A tryptophan on a β-strand, near a methionine on an adjacent helix, marked the site on the Pseudomonas Fis family transcriptional regulator against which these nanobody variants were ranked. All structures and effects were computed, and none was measured experimentally.

Target sequence: MPPGKRELARIERRLMTTLTEACETAKGEIEGFTWLTHAADLNALAETLNVIWVFETQADRKRALVNAKARIFELTALALNEANIDLIPSNLNVRFDSEEECQRTHGGDWNTRLTQSRVSKGG

Starting nanobody, numbered sequentially along the chain: QVQLQESGGGLVQAGGSLRLSCAASGRTFSSLTMGWYRQAPGKEREFVATISPSVFTSYADSVKGRFTISRDNAKNTVYLQMNSLKPEDTAVYYCAASTHTGGTYTGGPEGEYNYWGQGTQVTVSS

A model of the two together, with the target as the first chain:
């Protein structure tokens, strides 16, 4: 029997709460970081969860990959643990992106850019 | 696919209150992330508030404590209760909806929203 609508809503709310806390913390610590989001099919959470950390520019993104990567993974893992979402560590999918790249490739259309990430890249 | 219609805008004196409504049609409303944005003359559109399907809410700092977003899934409607209005709140207010489940907190970019209403004018006089 699949999980009910209320259970899925509780899972989503919990995840959003803890990721919001991670986002607010990171805004105070990591230069150029602007926002984060997640994408997941809640029925296949372990296989489909991506947490996307978005920076203003590609330069900010690259600097964070050098200087803040361990902290970003730590904040992400803490948020997932607080939401009672257990992933095998090798399955923690953290992506780094930027407003600059979205503007260049998608004209700032994050809905399309994020949806393309969840659909096959081979298309 | 999703059509959004705002209502409830108007003229109000500073310190007053106004309640905006946004009716949605075309898809299951309960699965959409809903938000409010506003645009003052000569400025870029800015985030105001968002509410997820699980009723997680987030607000721009400029409206926290004064504005409340809520949703009524039985009526396919999202609301923005605006209290203690200031002249700076004068803007066209837009209702927005997204099928992206994770893009609703801390003022994500307007590009996360793929359905938009036509806007309703709110004017706050002193």
């Amino acid at each position: 029997m699949p999980p009910g609508k209320r259970e899925l809503a509780r899972i989503e709310r919990r995840l959003m709460t803890t990721l919001t806390e991670a986002c607010e913390t990171a805004k105070g610590e990591i230069e150029g970081f602007t926002w984060l989001t997640h994408a997941a099919d809640l029925n296949a959470l372990a296989e489909t969860l991506n947490v996307i950390w978005v920076f203003e520019t590609q330069a900010d993104r690259k600097r964070a990959l050098v200087n803040a990567k361990a902290r970003i993974f730590e904040l992400t893992a803490l948020a997932l643990n607080e939401a009672n979402i257990d992933l095998i560590p090798s399955n923690l999918n953290v992506r780094f992106d930027s407003e600059e790249e979205c503007q260049r490739t998608h004209g700032g259309d994050w809905n399309t850019r994020l949806t393309q990430s969840r659909v096959s890249k081979g298309g | 696919q999703v059509q959004l219609q705002e209502s409830g805008g108007g003229l109000v004196q500073a310190g007053g209150s106004l309640r905006l409504s946004c009716a949605a049609s075309g898809r299951t409303f309960s699965s959409l992330t809903m938000g409010w944005y506003r645009q003052a003359p000569g400025k870029e559109r800015e985030f105001v508030a968002t509410i997820s399907p699980s009723v997680f809410t987030s607000y721009a700092d400029s409206v926290k404590g004064r504005f409340t977003i809520s949703r009524d899934n039985a009526k396919n409607t999202v609301y923005l209760q605006m209290n203690s209005l200031k002249p700076e709140d004068t803007a066209v207010y837009y209702c927005a909806a997204s099928t992206h489940t994770g893009g609703t907190y801390t003022g994500g970019p307007e590009g996360e929203y793929n359905y938009w209403g036509q806007g309703t004018q709110v004017t706050v006089s002193s």

The binder's CDR2 lay against the helix bearing target M16, while CDR3 crossed the strand bearing target W35 and reached target N111. Each design was made from, and compared with, the best so far (the reference), initially the starting nanobody.

Design 1 combined S30R, S54T and G108L. Binder S30, in CDR1, had no stable contact; S54 lay against target A9, E12 and R13, with a backbone hydrogen bond to R13; G108 grazed target W35. Predicted affinity fell far below that of the reference. No reliable binding mode emerged, leaving the cause unresolved.

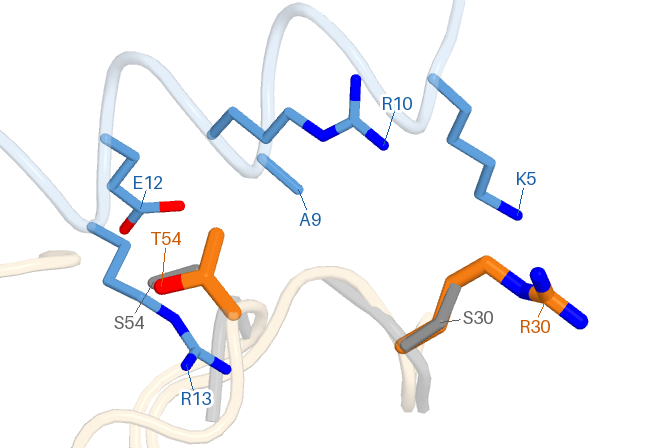
S54T and S30R overlaid on the earlier pose near target A9, E12 and R13, with old side chains gray, new ones orange and target residues blue. Dashes in these pictures mark polar contacts in a single prediction; the description keeps to bonds found in a majority of the models.

Design 2 introduced H100L and P109H in CDR3. H100 had hydrogen-bonded to target T37 and the H38 backbone and touched A39 and L114; P109 had rested on target W35 and W110. The edits produced tighter predicted binding, and this design became the reference. L100 contacted target N111 and L114, and H109 contacted target W35. Leucine may have suited its nonpolar neighbour, although neither edit was isolated.

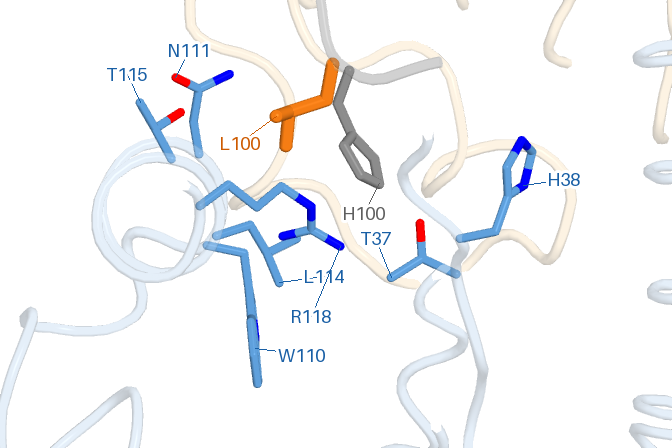
H100L beside target T37, H38, N111 and L114.

Design 3 carried S54Y, G102T and G103Y. S54 had contacted target A9 and R13, G102 had brushed target T37 and H38, and the G103 backbone had bonded to T37. So edited, the binder was predicted to bind less strongly. T102 met target H38 and A39, and Y103 met target M16, but Y54 only grazed target E12 and binder S52 left M16. The losses along the helix probably outweighed the gains.

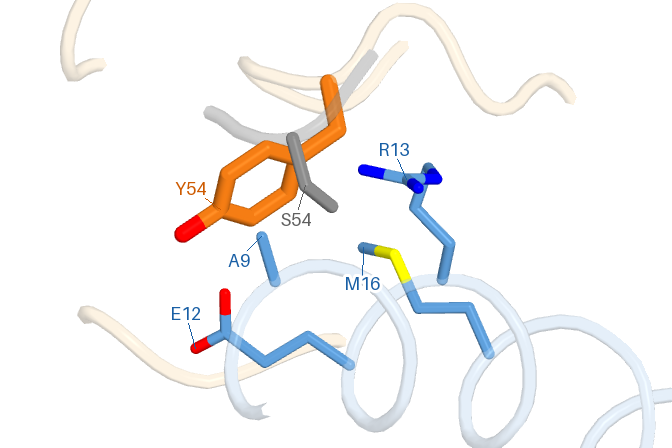
S54Y near target A9, E12, R13 and M16.

Design 4 paired S98Y with the reversion H109P. S98 had lightly touched target N111, and H109 had lain against target W35. The pair was expected to weaken binding greatly. The complex could not be modelled confidently; since proline had been accommodated initially, crowding by the tyrosine was one possible cause.

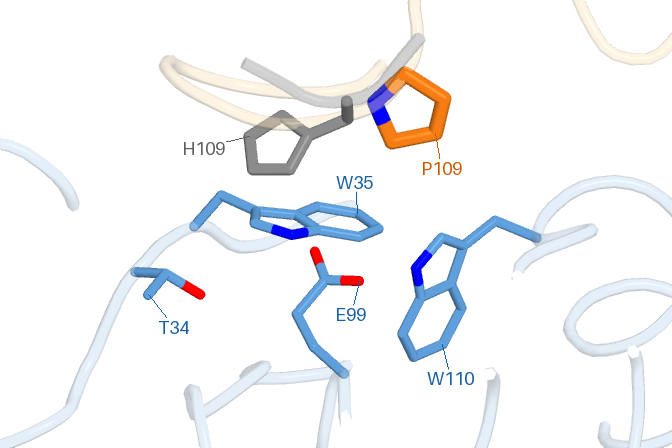
H109P near target W35, E99 and W110.

Design 5 made the single edit T106P at a CDR3 residue touching target C23. Its predicted affinity far exceeded that of the reference, which it replaced. P106 rested on target K27 and W35, and the backbones of binder T101 and G103 gained hydrogen bonds to target R118 and H38, respectively. Proline restricts backbone rotation and may have held the loop in a shape matching the strand.

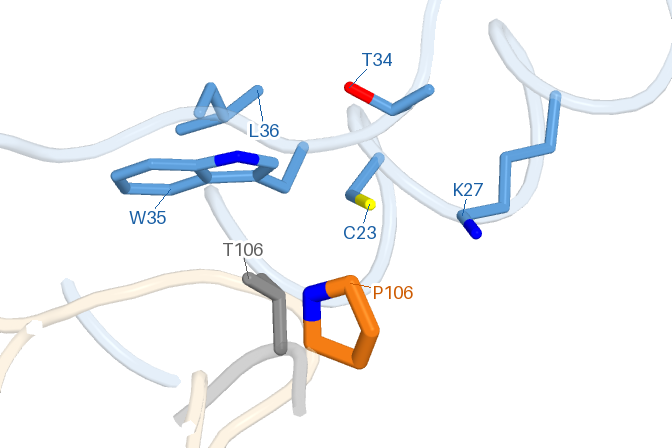
T106P beside target C23, K27 and W35.

Design 6 combined S52R and P106Y. S52 had contacted target M16, and P106 target K27 and W35. The result was much weaker modelled binding. R52 still touched M16, but Y106 took over the site between target helix and strand normally filled by binder Y105, and binder G103 lost hydrogen bonds to the strand. This suggested an unfavorable shift in loop register.

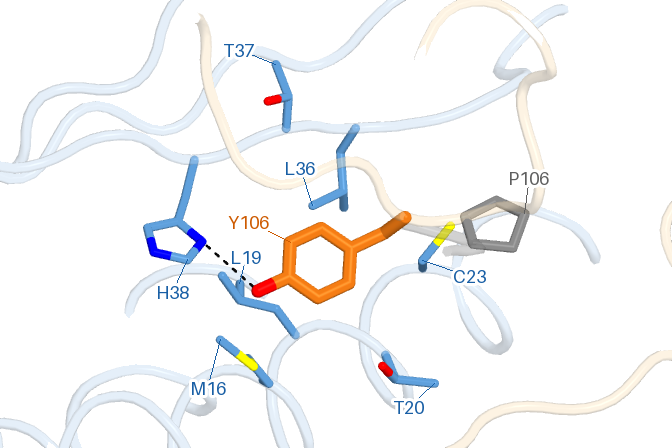
P106Y among target M16, L19, L36 and H38.

Design 7 carried H109G alone. The histidine had hydrogen-bonded to target W35 and E99 and lain against W35 and W110. With this edit, the binder was predicted to bind far less strongly. G109 made no persistent contact, and binder S54 left target A9. Loss of the ring, perhaps with added loop flexibility, was the likely cause.

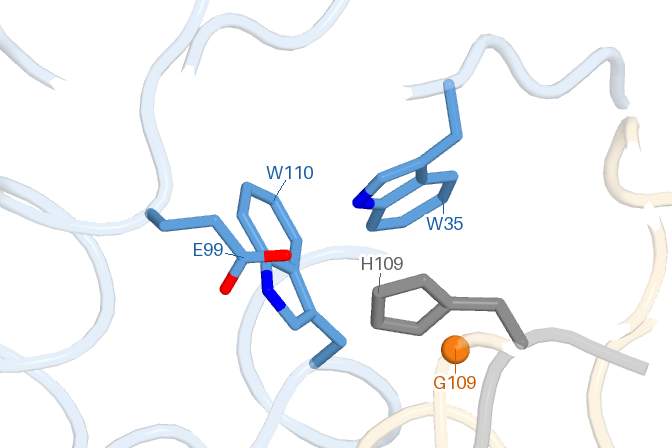
H109G beside target W35, E99 and W110.

Design 8 introduced G102N and E112T. G102 had skimmed target E12, H38 and A39, and the E112 backbone had bonded to target N111. Binding was expected to remain about the same, and the reference was retained. N102 hydrogen-bonded to target T37 and H38, while T112 kept the backbone bond and touched target W35. Lost bonds from binder T101 to target R118 and binder G103 to target H38 may have offset these gains.

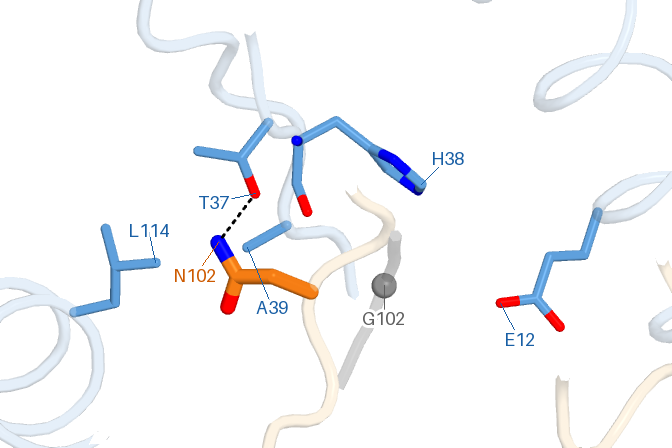
G102N near target T37, H38 and A39.

Design 9 combined V55G, S58Y and Y105F. V55 had grazed target R13, and S58 had no stable contact. Y105 had nestled among target M16, L19, T20, C23 and L36 through H38, pairing with the L36 backbone and hydrogen-bonding to H38. Computed affinity trailed that of the reference by a wide margin. Y58 reached target T20 and E24, and F105 preserved the packing but lacked the H38 bond. The missing hydroxyl was a plausible cause, though not tested alone.

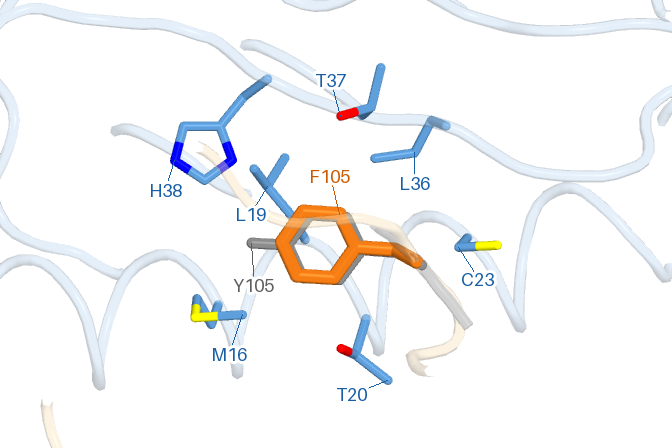
Y105F among target M16, T20, L36 and H38.

Design 10 carried S54T, T104Y and Y105F. S54 had contacted target A9 and R13, T104 had touched target W35, and Y105 had bridged helix and strand. These edits produced much weaker predicted binding. T54 lost A9, Y104 made only glancing contacts, and F105 retained only target C23. Binder G103 also lost its bonds to target H38, suggesting that the adjacent aromatic rings had unseated the loop.

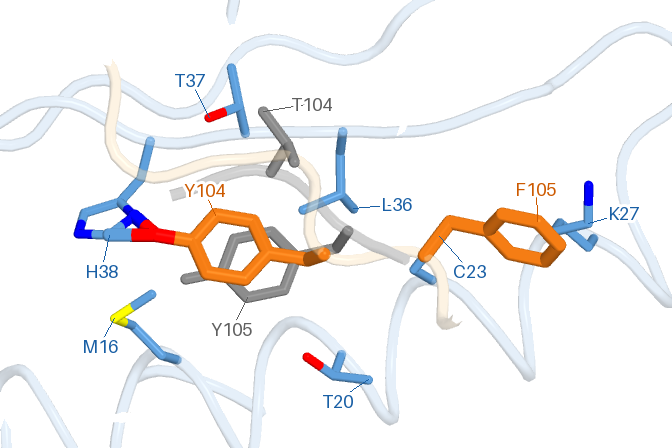
Y105F and T104Y near target M16, C23, L36 and H38.

Design 11 introduced S54G, G103Y and G111Y. S54 had engaged target A9 and R13, while backbone bonds had linked G103 to target T37 and H38, and G111 to target N111. The edited binder was modelled as binding far less strongly. Y103 reached target M16 and remained bonded to the strand, but G54 and Y111 kept only faint contacts. Loosening at these flanking anchors probably contributed.

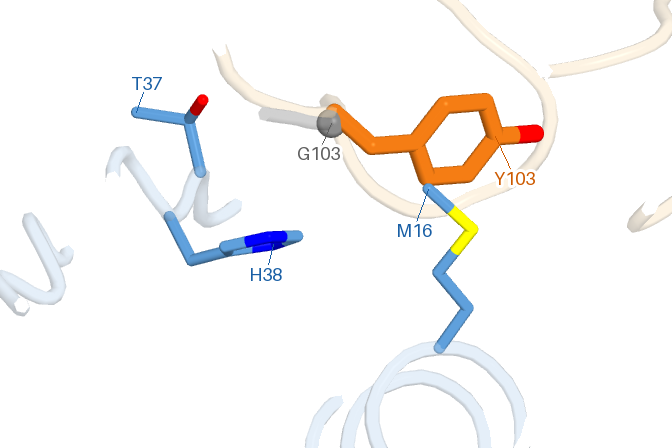
G103Y beside target M16, T37 and H38.

Design 12 made the single edit E112F, at a residue whose backbone had bonded to target N111. The edit was expected to leave binding essentially unchanged and was not adopted. F112 made the same bond, consistent with a position where the side chain mattered little.

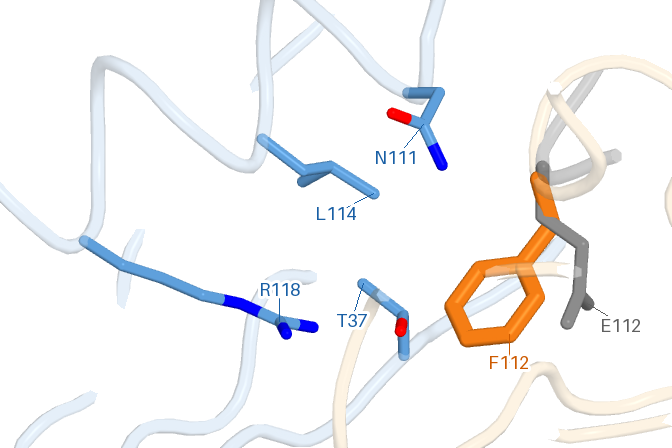
E112F near target N111, L114 and R118.

Design 13 paired L100I with G103M. L100 had rested on target N111 and L114, and the G103 backbone had bonded to target T37 and H38. Predicted affinity lagged far behind that of the reference. I100 kept both contacts, whereas M103 lost the strand bonds and binder T101 lost target R118. Glycine may fit best here, although tyrosine had preserved some strand bonding, so bulk alone did not explain the result.

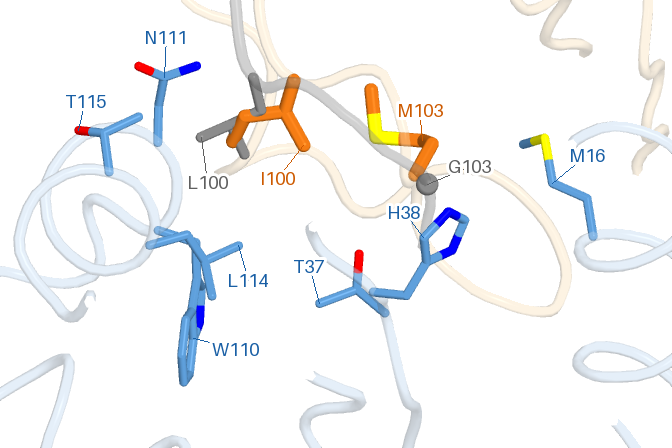
L100I and G103M near target T37, H38, N111 and L114.

Design 14 combined F56Y and Y105I. F56 had lain on target R13, M16 and T17, and Y105 had spanned target M16 and H38. The pair produced much weaker computed binding. Y56 gained a hydrogen bond to target T20, but I105 no longer reached target T37 or H38, and binder S52 and T101 lost contacts. Isoleucine was probably too short to replace tyrosine, and it lacked the hydroxyl.

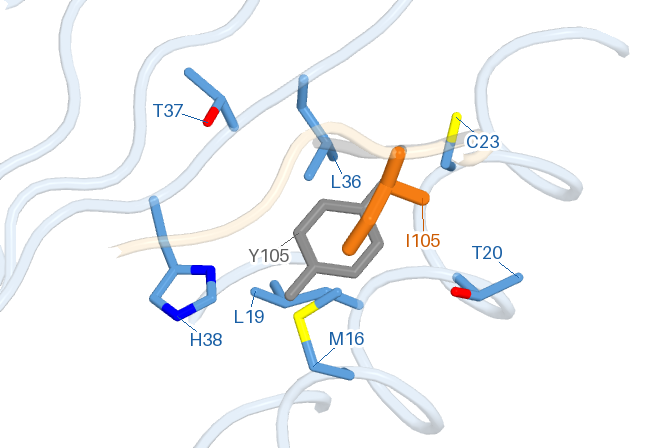
Y105I among target M16, L19, L36 and H38.

Design 15 carried V55G, F56Y and E112F. V55 had brushed target R13, F56 had covered target R13, M16 and T17, and E112 had bonded to target N111. So edited, the binder was predicted to bind more strongly and became the reference. Y56 kept its packing and bonded to target T20, and binder T101 bonded to the target A40 backbone, although some contacts with target W35, E99 and N111 were lost. Because E112F alone had been neutral, the new hydroxyl was a plausible contributor, but it was not separated from V55G.

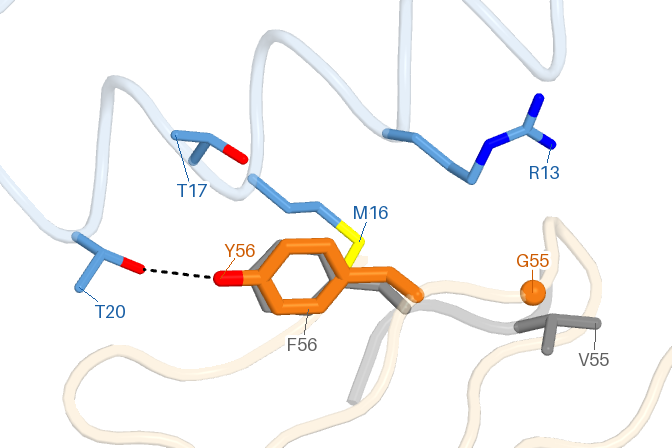
F56Y and V55G beside target R13, M16, T17 and T20.

Design 15 was the best overall, ranking far above the start with a confidently predicted interface. It carried V55G, F56Y, H100L, T106P, P109H and E112F.

Final sequence: QVQLQESGGGLVQAGGSLRLSCAASGRTFSSLTMGWYRQAPGKEREFVATISPSGYTSYADSVKGRFTISRDNAKNTVYLQMNSLKPEDTAVYYCAASTLTGGTYPGGHEGFYNYWGQGTQVTVSS

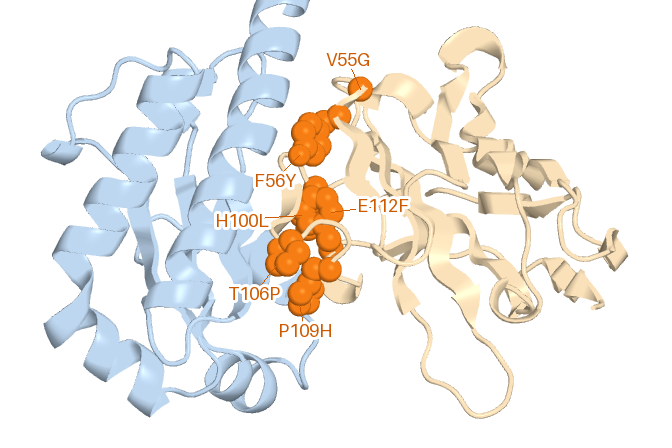
The final complex, with the target pale blue, the binder pale orange and side chains differing from the start as orange spheres.

Overall, the predictions favored a CDR3 held along the target strand by backbone hydrogen bonds, with binder Y105 supplying a ring between helix and strand and a hydroxyl for target H38. Single edits supported proline at binder position 106, near target K27, and histidine at 109, against target W35 and W110. Combined edits suggested leucine at 100 against target L114, tyrosine at 56 for target T20, serines at 52 and 54 along the helix, and glycines at 103 and 111. Binder position 112 tolerated varied side chains. The predictions disfavored designs that replaced Y105, removed the H109 side chain or enlarged the small anchoring residues, even when new contacts formed elsewhere.